# A nanobody against the glycine-rich edge of a head-tail adaptor protein

A glutamate flanked by glycines marks this site on the head-tail adaptor protein. Its neighbours have no side chains, which leaves the local backbone open to a partner.

Target sequence: MARLKEKHLPHRVDIVRLLGEGGEGELWSDPDTERPAYVEQKSRLVVDRRSTSSTSGQEITSTMFVVLLPTDDVQPRSRVTVFKGTPRERTAEVIDSAWFDYNARTPNHVELYLA

Starting nanobody (VHH): QVQLVESGGGPVEAGGSLRLSCAASGRDIDNYLIAWFRQAPGKEREFLSVLSMRFGPESIADSVKGRFTMSRDPAKITVYLQMNGLKPEDTAVYYCAALKTKNYFYFDRAEEYDDWGQGTQVTVSS

Here is the predicted structure of the unmutated complex.
């Protein structure tokens, strides 16, 4: 089975991950910098997965699409900085994250939809 | 699943210090939160601290903040609980536990954790 490799991911992003919740608030990672990514400005309606309730979530327009290595686990509400060091630099919240394991011809990868 | 083995417990005088260890093994350990809980006689398990094996930063319960510190050694796949300024009320069995990360969970609730160590006894004399 083909795996997505770093050479297929020409951009770099910084990620601050939401790791979990507790009674006194959230657990956040330190910044994970310079992660290989493919970043595309792309409008798409997606289900908003940032809710802490499994019964909630409405559709919202995502404006940024990010592909990551299959080893990058990123929860909704995590923050991603794209185009760092350029005039288009932007930090956005993850609306939805999904793992994809398609087939032998399509590498496994992670897809993020950002706000 | 993850296997967890605690060590480092024992008797200690009030005001003293102990360092507990939790050796972890198992598939996919980097995707787990590892937590310390304790259970005093006649009480329910109490959350103390948690960290991500892969990403680090700890969260510490307010009741022990300033006295207890959690850390990890990724090379040994081991987490630690450094306990300072120990008091008789810290007497308990101390457990480590593992929770595979997912959406919509509470890391300070014992029922979220599927994998537990056998526990190590800490006894603080006055």

All structures and binding effects described here were predicted by computation, and none was measured. Numbering is sequential along each chain, with no antibody scheme applied.

That glutamate, target Glu21, formed a backbone-to-backbone hydrogen bond with Phe107 in the binder's CDR3, while CDR2 lay against target Arg17, Leu19 and Ser29. Each round applied swaps to the parent sequence, meaning the best design so far, and was judged against it.

## Round 1: R54I

R54I, in CDR2, brought a predicted loss. Binder Arg54 had hydrogen-bonded to the backbone of target Thr71, despite the like charge of target Arg17 nearby. The variant could not be placed reliably, but the loss suggests that this polar contact outweighed the repulsion.

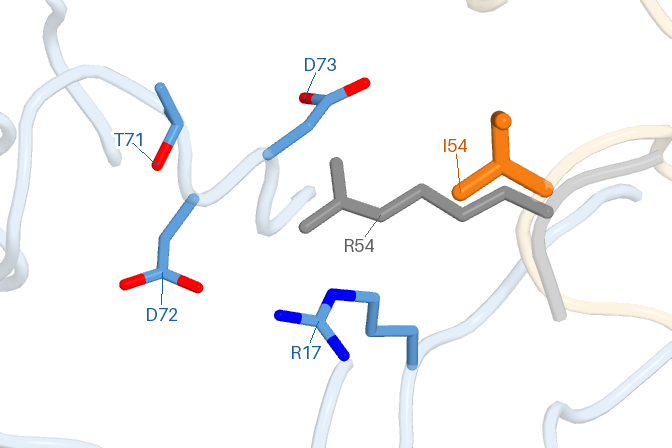
R54I near target Arg17 and Thr71, with the old side chain gray, the new one orange and target residues blue. The close-ups each come from a single predicted structure, whose polar contacts are dashed; only those that persist from model to model count as bonds in the text.

## Round 2: S52K + R54G + D108Y

S52K + R54G + D108Y made a far poorer predicted binder, with no dependable binding mode. In CDR3, Asp108 had rested on target Gly22 and hydrogen-bonded to the Gly23 backbone. In CDR2, Ser52 had grazed target Leu19, and Arg54 was removed again. No single swap could be blamed.

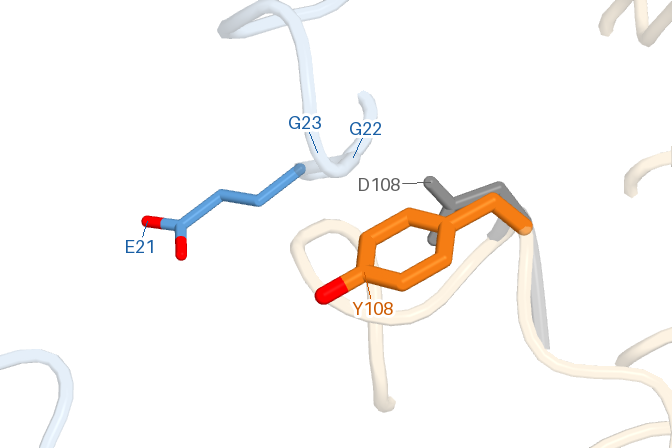
D108Y, overlaid on the parent's pose, beside target Glu21, Gly22 and Gly23.

## Round 3: K102Y + Y104F + F105I

The CDR3 swaps K102Y + Y104F + F105I were predicted to be harmless but were not kept. Binder position 104 lost its hydrogen bonds to the backbone of target Arg49 and Ser51, gaining contacts with Leu18, Glu21, Gln75 and Arg77. Binder Ile105 traded packing on target Gly20 for a backbone bond with Glu21, while position 102 stayed peripheral. These exchanges may have cancelled out.

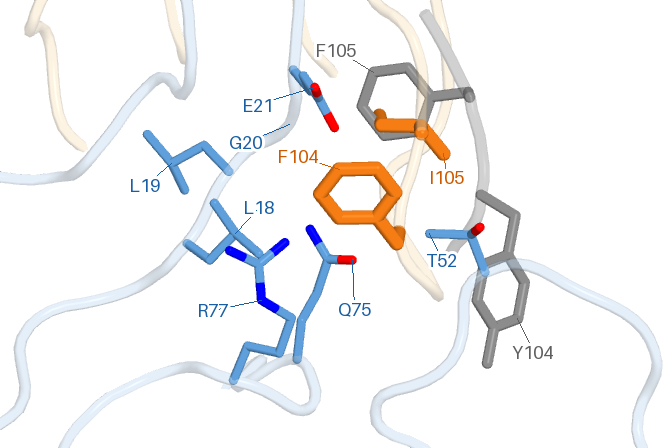
Y104F + F105I among target Leu18, Glu21, Gln75 and Arg77.

## Round 4: F107H

F107H caused a large predicted loss. The binder's phenyl ring had covered target Gly20, Glu21, Gly22 and Leu27, and the variant found no convincing position. Exposed glycine backbone offers a flat surface, which the smaller, more polar histidine probably covered less well.

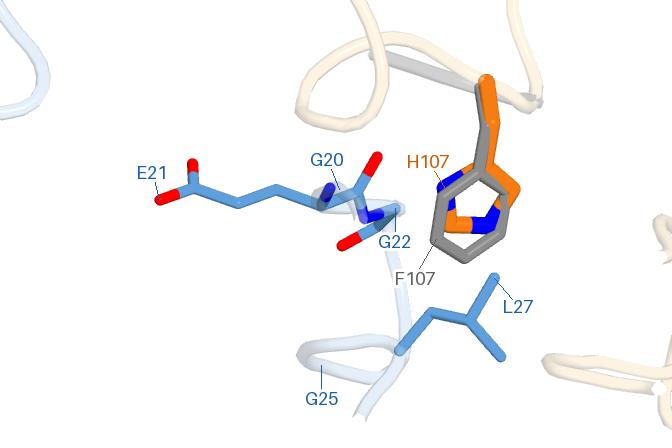
F107H, overlaid on the parent's pose, against target Gly20 to Gly22 and Leu27.

## Round 5: F55K

F55K was predicted to be harmful. Binder Phe55 had lain across target Arg17, Leu19 and Ser29. The variant's placement was uncertain, but lysine plausibly sacrificed ring packing while bringing positive charge toward that arginine.

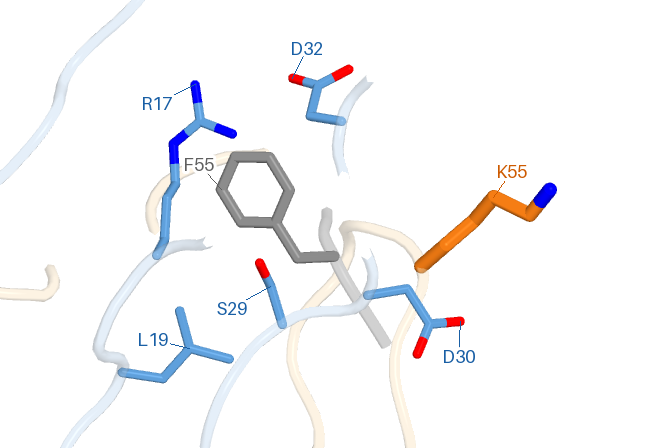
F55K beside target Arg17, Leu19 and Ser29.

## Round 6: F107K

F107K gave a much poorer predicted binder, without a well-defined complex. A flexible, charged chain is an unlikely substitute for a ring over the target's glycines. Together with histidine, it pointed to a need for a broad, nonpolar face here.

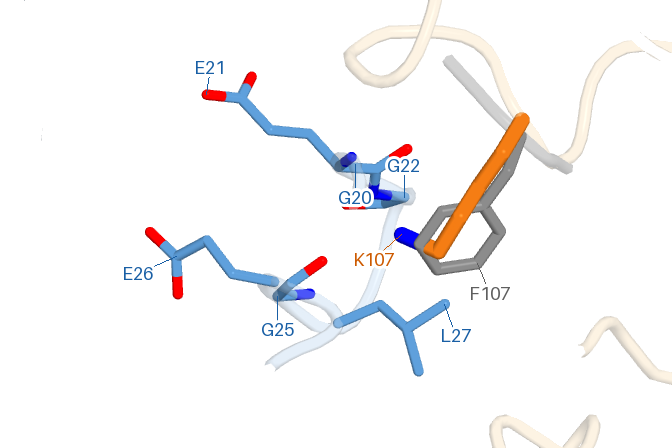
F107K, overlaid on the parent's pose, near target Gly20 to Gly22 and Leu27.

## Round 7: K102R + F105L + Y106R

K102R + F105L + Y106R produced a predicted gain, and the variant became the parent sequence. Binder Arg102 formed a salt bridge with target Asp73 and touched Trp99, where lysine had only brushed Gln75. Binder Leu105 gained a backbone bond with target Glu21, and Arg106 leaned on that glutamate as tyrosine had. Both charge complementarity and backbone pairing may have contributed.

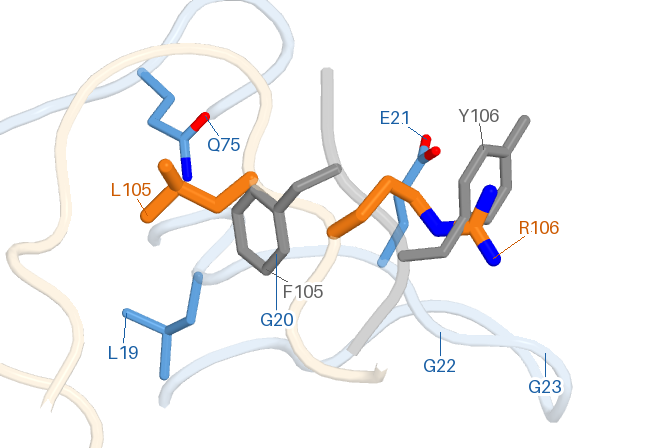
F105L + Y106R along target Leu19 to Gly23.

## Round 8: F55Y + N103L + D108R

A large predicted loss followed F55Y + N103L + D108R, and no trustworthy complex emerged. Binder Phe55 had covered the patch around target Arg17, whereas Asn103 of the binder had scarcely reached target Gln75. As in round 2, the binder lost Asp108, which had bonded to target Gly23, making that swap a suspect, though an unproven one.

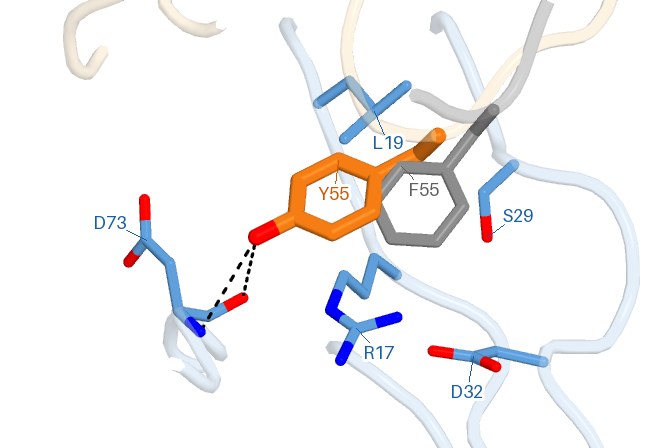
F55Y near target Arg17, Leu19, Ser29 and Asp32.

## Round 9: Y104G

Y104G was predicted to be helpful and was carried forward. By now binder Tyr104 only skimmed target Arg77, and glycine made little contact either. The neighbouring binder Asn103, however, gained a hydrogen bond to the backbone of target Arg49, another from its own backbone to Gln75, and packing against Pro76. Glycine probably gave the loop room or flexibility to settle.

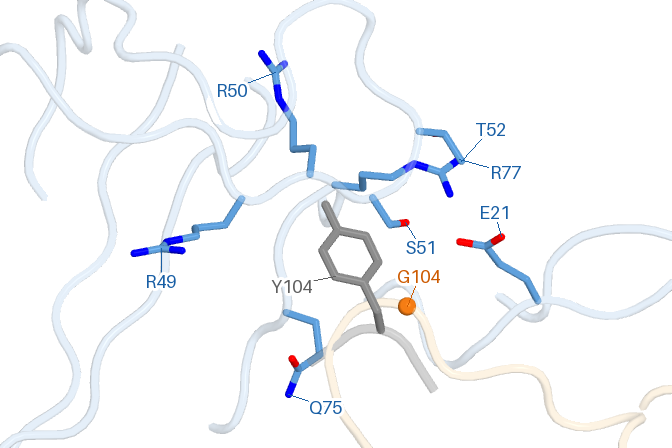
Y104G among target Arg49, Ser51, Gln75 and Arg77.

## Round 10: F55Y

Alone, F55Y left predicted binding about the same and was not retained. Tyrosine preserved the packing against target Arg17, Leu19 and Ser29 and added a hydrogen bond to Arg17. That bond may merely have replaced one to water.

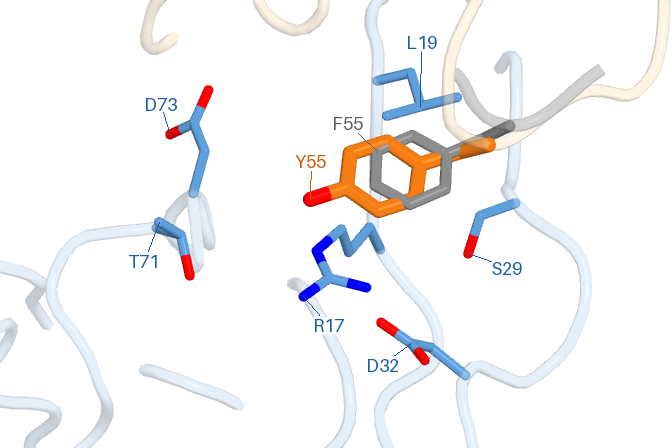
F55Y against target Arg17, Leu19 and Ser29.

## Round 11: L105F

The reversion L105F yielded a poorer predicted binder. Phenylalanine still touched target Gly20, but the backbone bond with Glu21 disappeared, as did binder Asn103's hydrogen bonds. The bulkier ring seemingly shifted the loop, which supports a role for leucine in round 7.

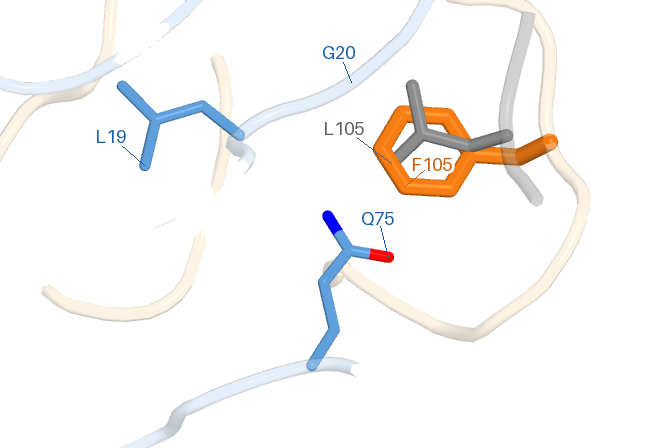
L105F beside target Leu19, Gly20 and Gln75.

## Round 12: T101I

With T101I came a predicted gain, and the swap joined the parent sequence. This CDR3 position gave up a hydrogen bond to target Asp73 and packed against Gln75 instead. Nonpolar contact was apparently worth more than a bond that water could also supply.

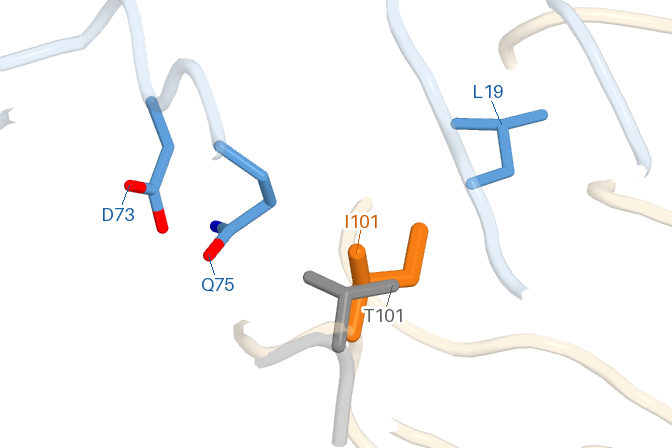
T101I near target Asp73 and Gln75.

## Round 13: F55Y + P57A + A110P

F55Y + P57A + A110P made no appreciable predicted difference, so the parent sequence stood. Binder Tyr55 again bonded to target Arg17. Binder Ala57 rested on target Leu27, which proline had only grazed, and binder position 110 made no lasting contact before or after.

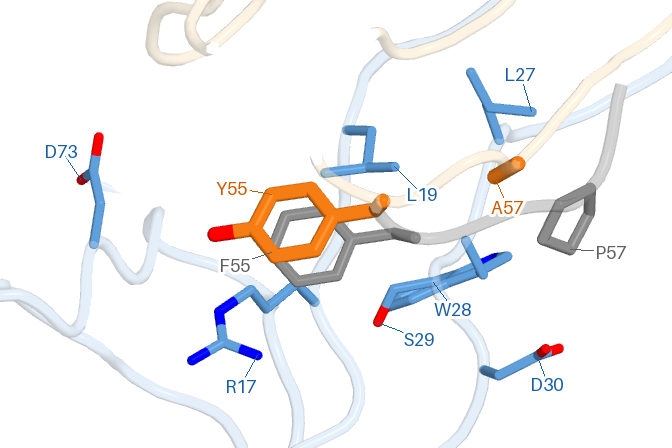
F55Y + P57A beside target Arg17, Leu19, Leu27 and Ser29.

## Round 14: S52T

S52T, in CDR2, was predicted to be harmful. Serine and threonine alike made only glancing contact with target Leu19, so the contacts do not explain the loss.

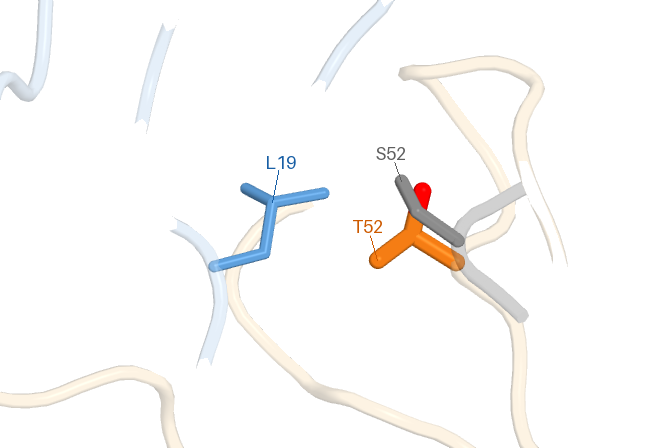
S52T next to target Leu19.

## Round 15: L33V + L105I + F107Y

L33V + L105I + F107Y led to a predicted loss. Binder Ile105 and Tyr107 kept their backbone bonds with target Glu21 and added contacts with Leu19 and Gly25, respectively. In CDR1, however, the shorter Val33 no longer packed against target Leu19, and framework Asp62 lost its packing on target Glu24. Those losses may have dominated, but no swap was isolated.

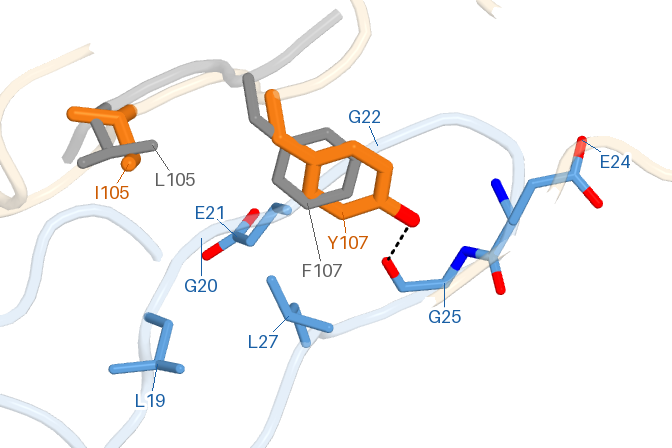
L105I + F107Y along target Leu19, Glu21, Gly25 and Leu27.

## Round 16: F55Y

On the updated parent sequence, F55Y was again neutral for predicted binding and was left out. The same packing and hydrogen bond at target Arg17 reappeared, suggesting that the ring mattered more than the hydroxyl.

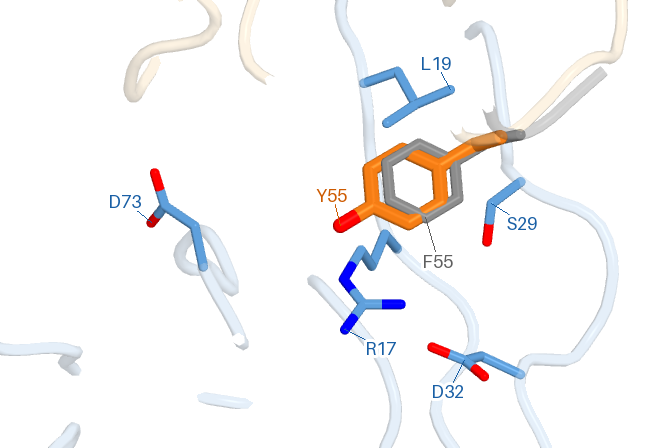
F55Y with target Arg17, Leu19 and Ser29.

## Round 17: L33E + E58D + R102A

L33E + E58D + R102A was predicted to be very harmful, leaving the binding geometry unresolved. Binder Leu33 had packed against target Leu19, whereas binder Glu58 and, by this stage, Arg102 hardly touched the target. A carboxylate beside that leucine is a plausible cause, although lost positive charge near an acidic site could also have mattered.

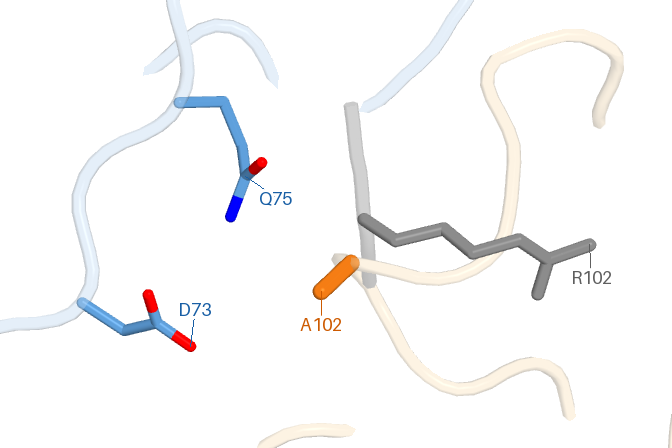
R102A, overlaid on the parent's pose, near target Asp73 and Gln75.

## The final design: T101I + K102R + Y104G + F105L + Y106R

The best design arose in round 12. It was a far better predicted binder than the starting nanobody, with an interface modelled at moderate confidence.

Final sequence: QVQLVESGGGPVEAGGSLRLSCAASGRDIDNYLIAWFRQAPGKEREFLSVLSMRFGPESIADSVKGRFTMSRDPAKITVYLQMNGLKPEDTAVYYCAALKIRNGLRFDRAEEYDDWGQGTQVTVSS

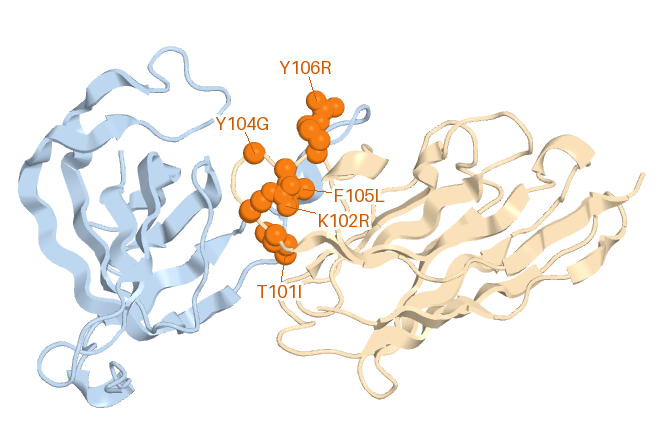
The final complex, with the target pale blue, the binder pale orange and side chains that differ from the start as orange spheres.

## What this target wants from a binder

The predictions favored a CDR3 that paired with the backbone of target Glu21, using leucine at binder position 105 and phenylalanine at 107 to cover the adjoining glycines. Around this core, they favored nonpolar Ile101 and a small Gly104 beside hydrogen-bonding Asn103. The binder's Arg102, Arg106 and Asp108 suited this arrangement, though none was tested alone. At target Leu19, the preferred design offered an aromatic ring from position 55, phenylalanine or tyrosine, and leucine from position 33.

In the binder, the predictions argued against histidine or lysine at 107, lysine at 55, phenylalanine at 105, isoleucine at 54 and threonine at 52. Overall, they favored backbone pairing supported by well-fitted nonpolar side chains over additional side-chain hydrogen bonds.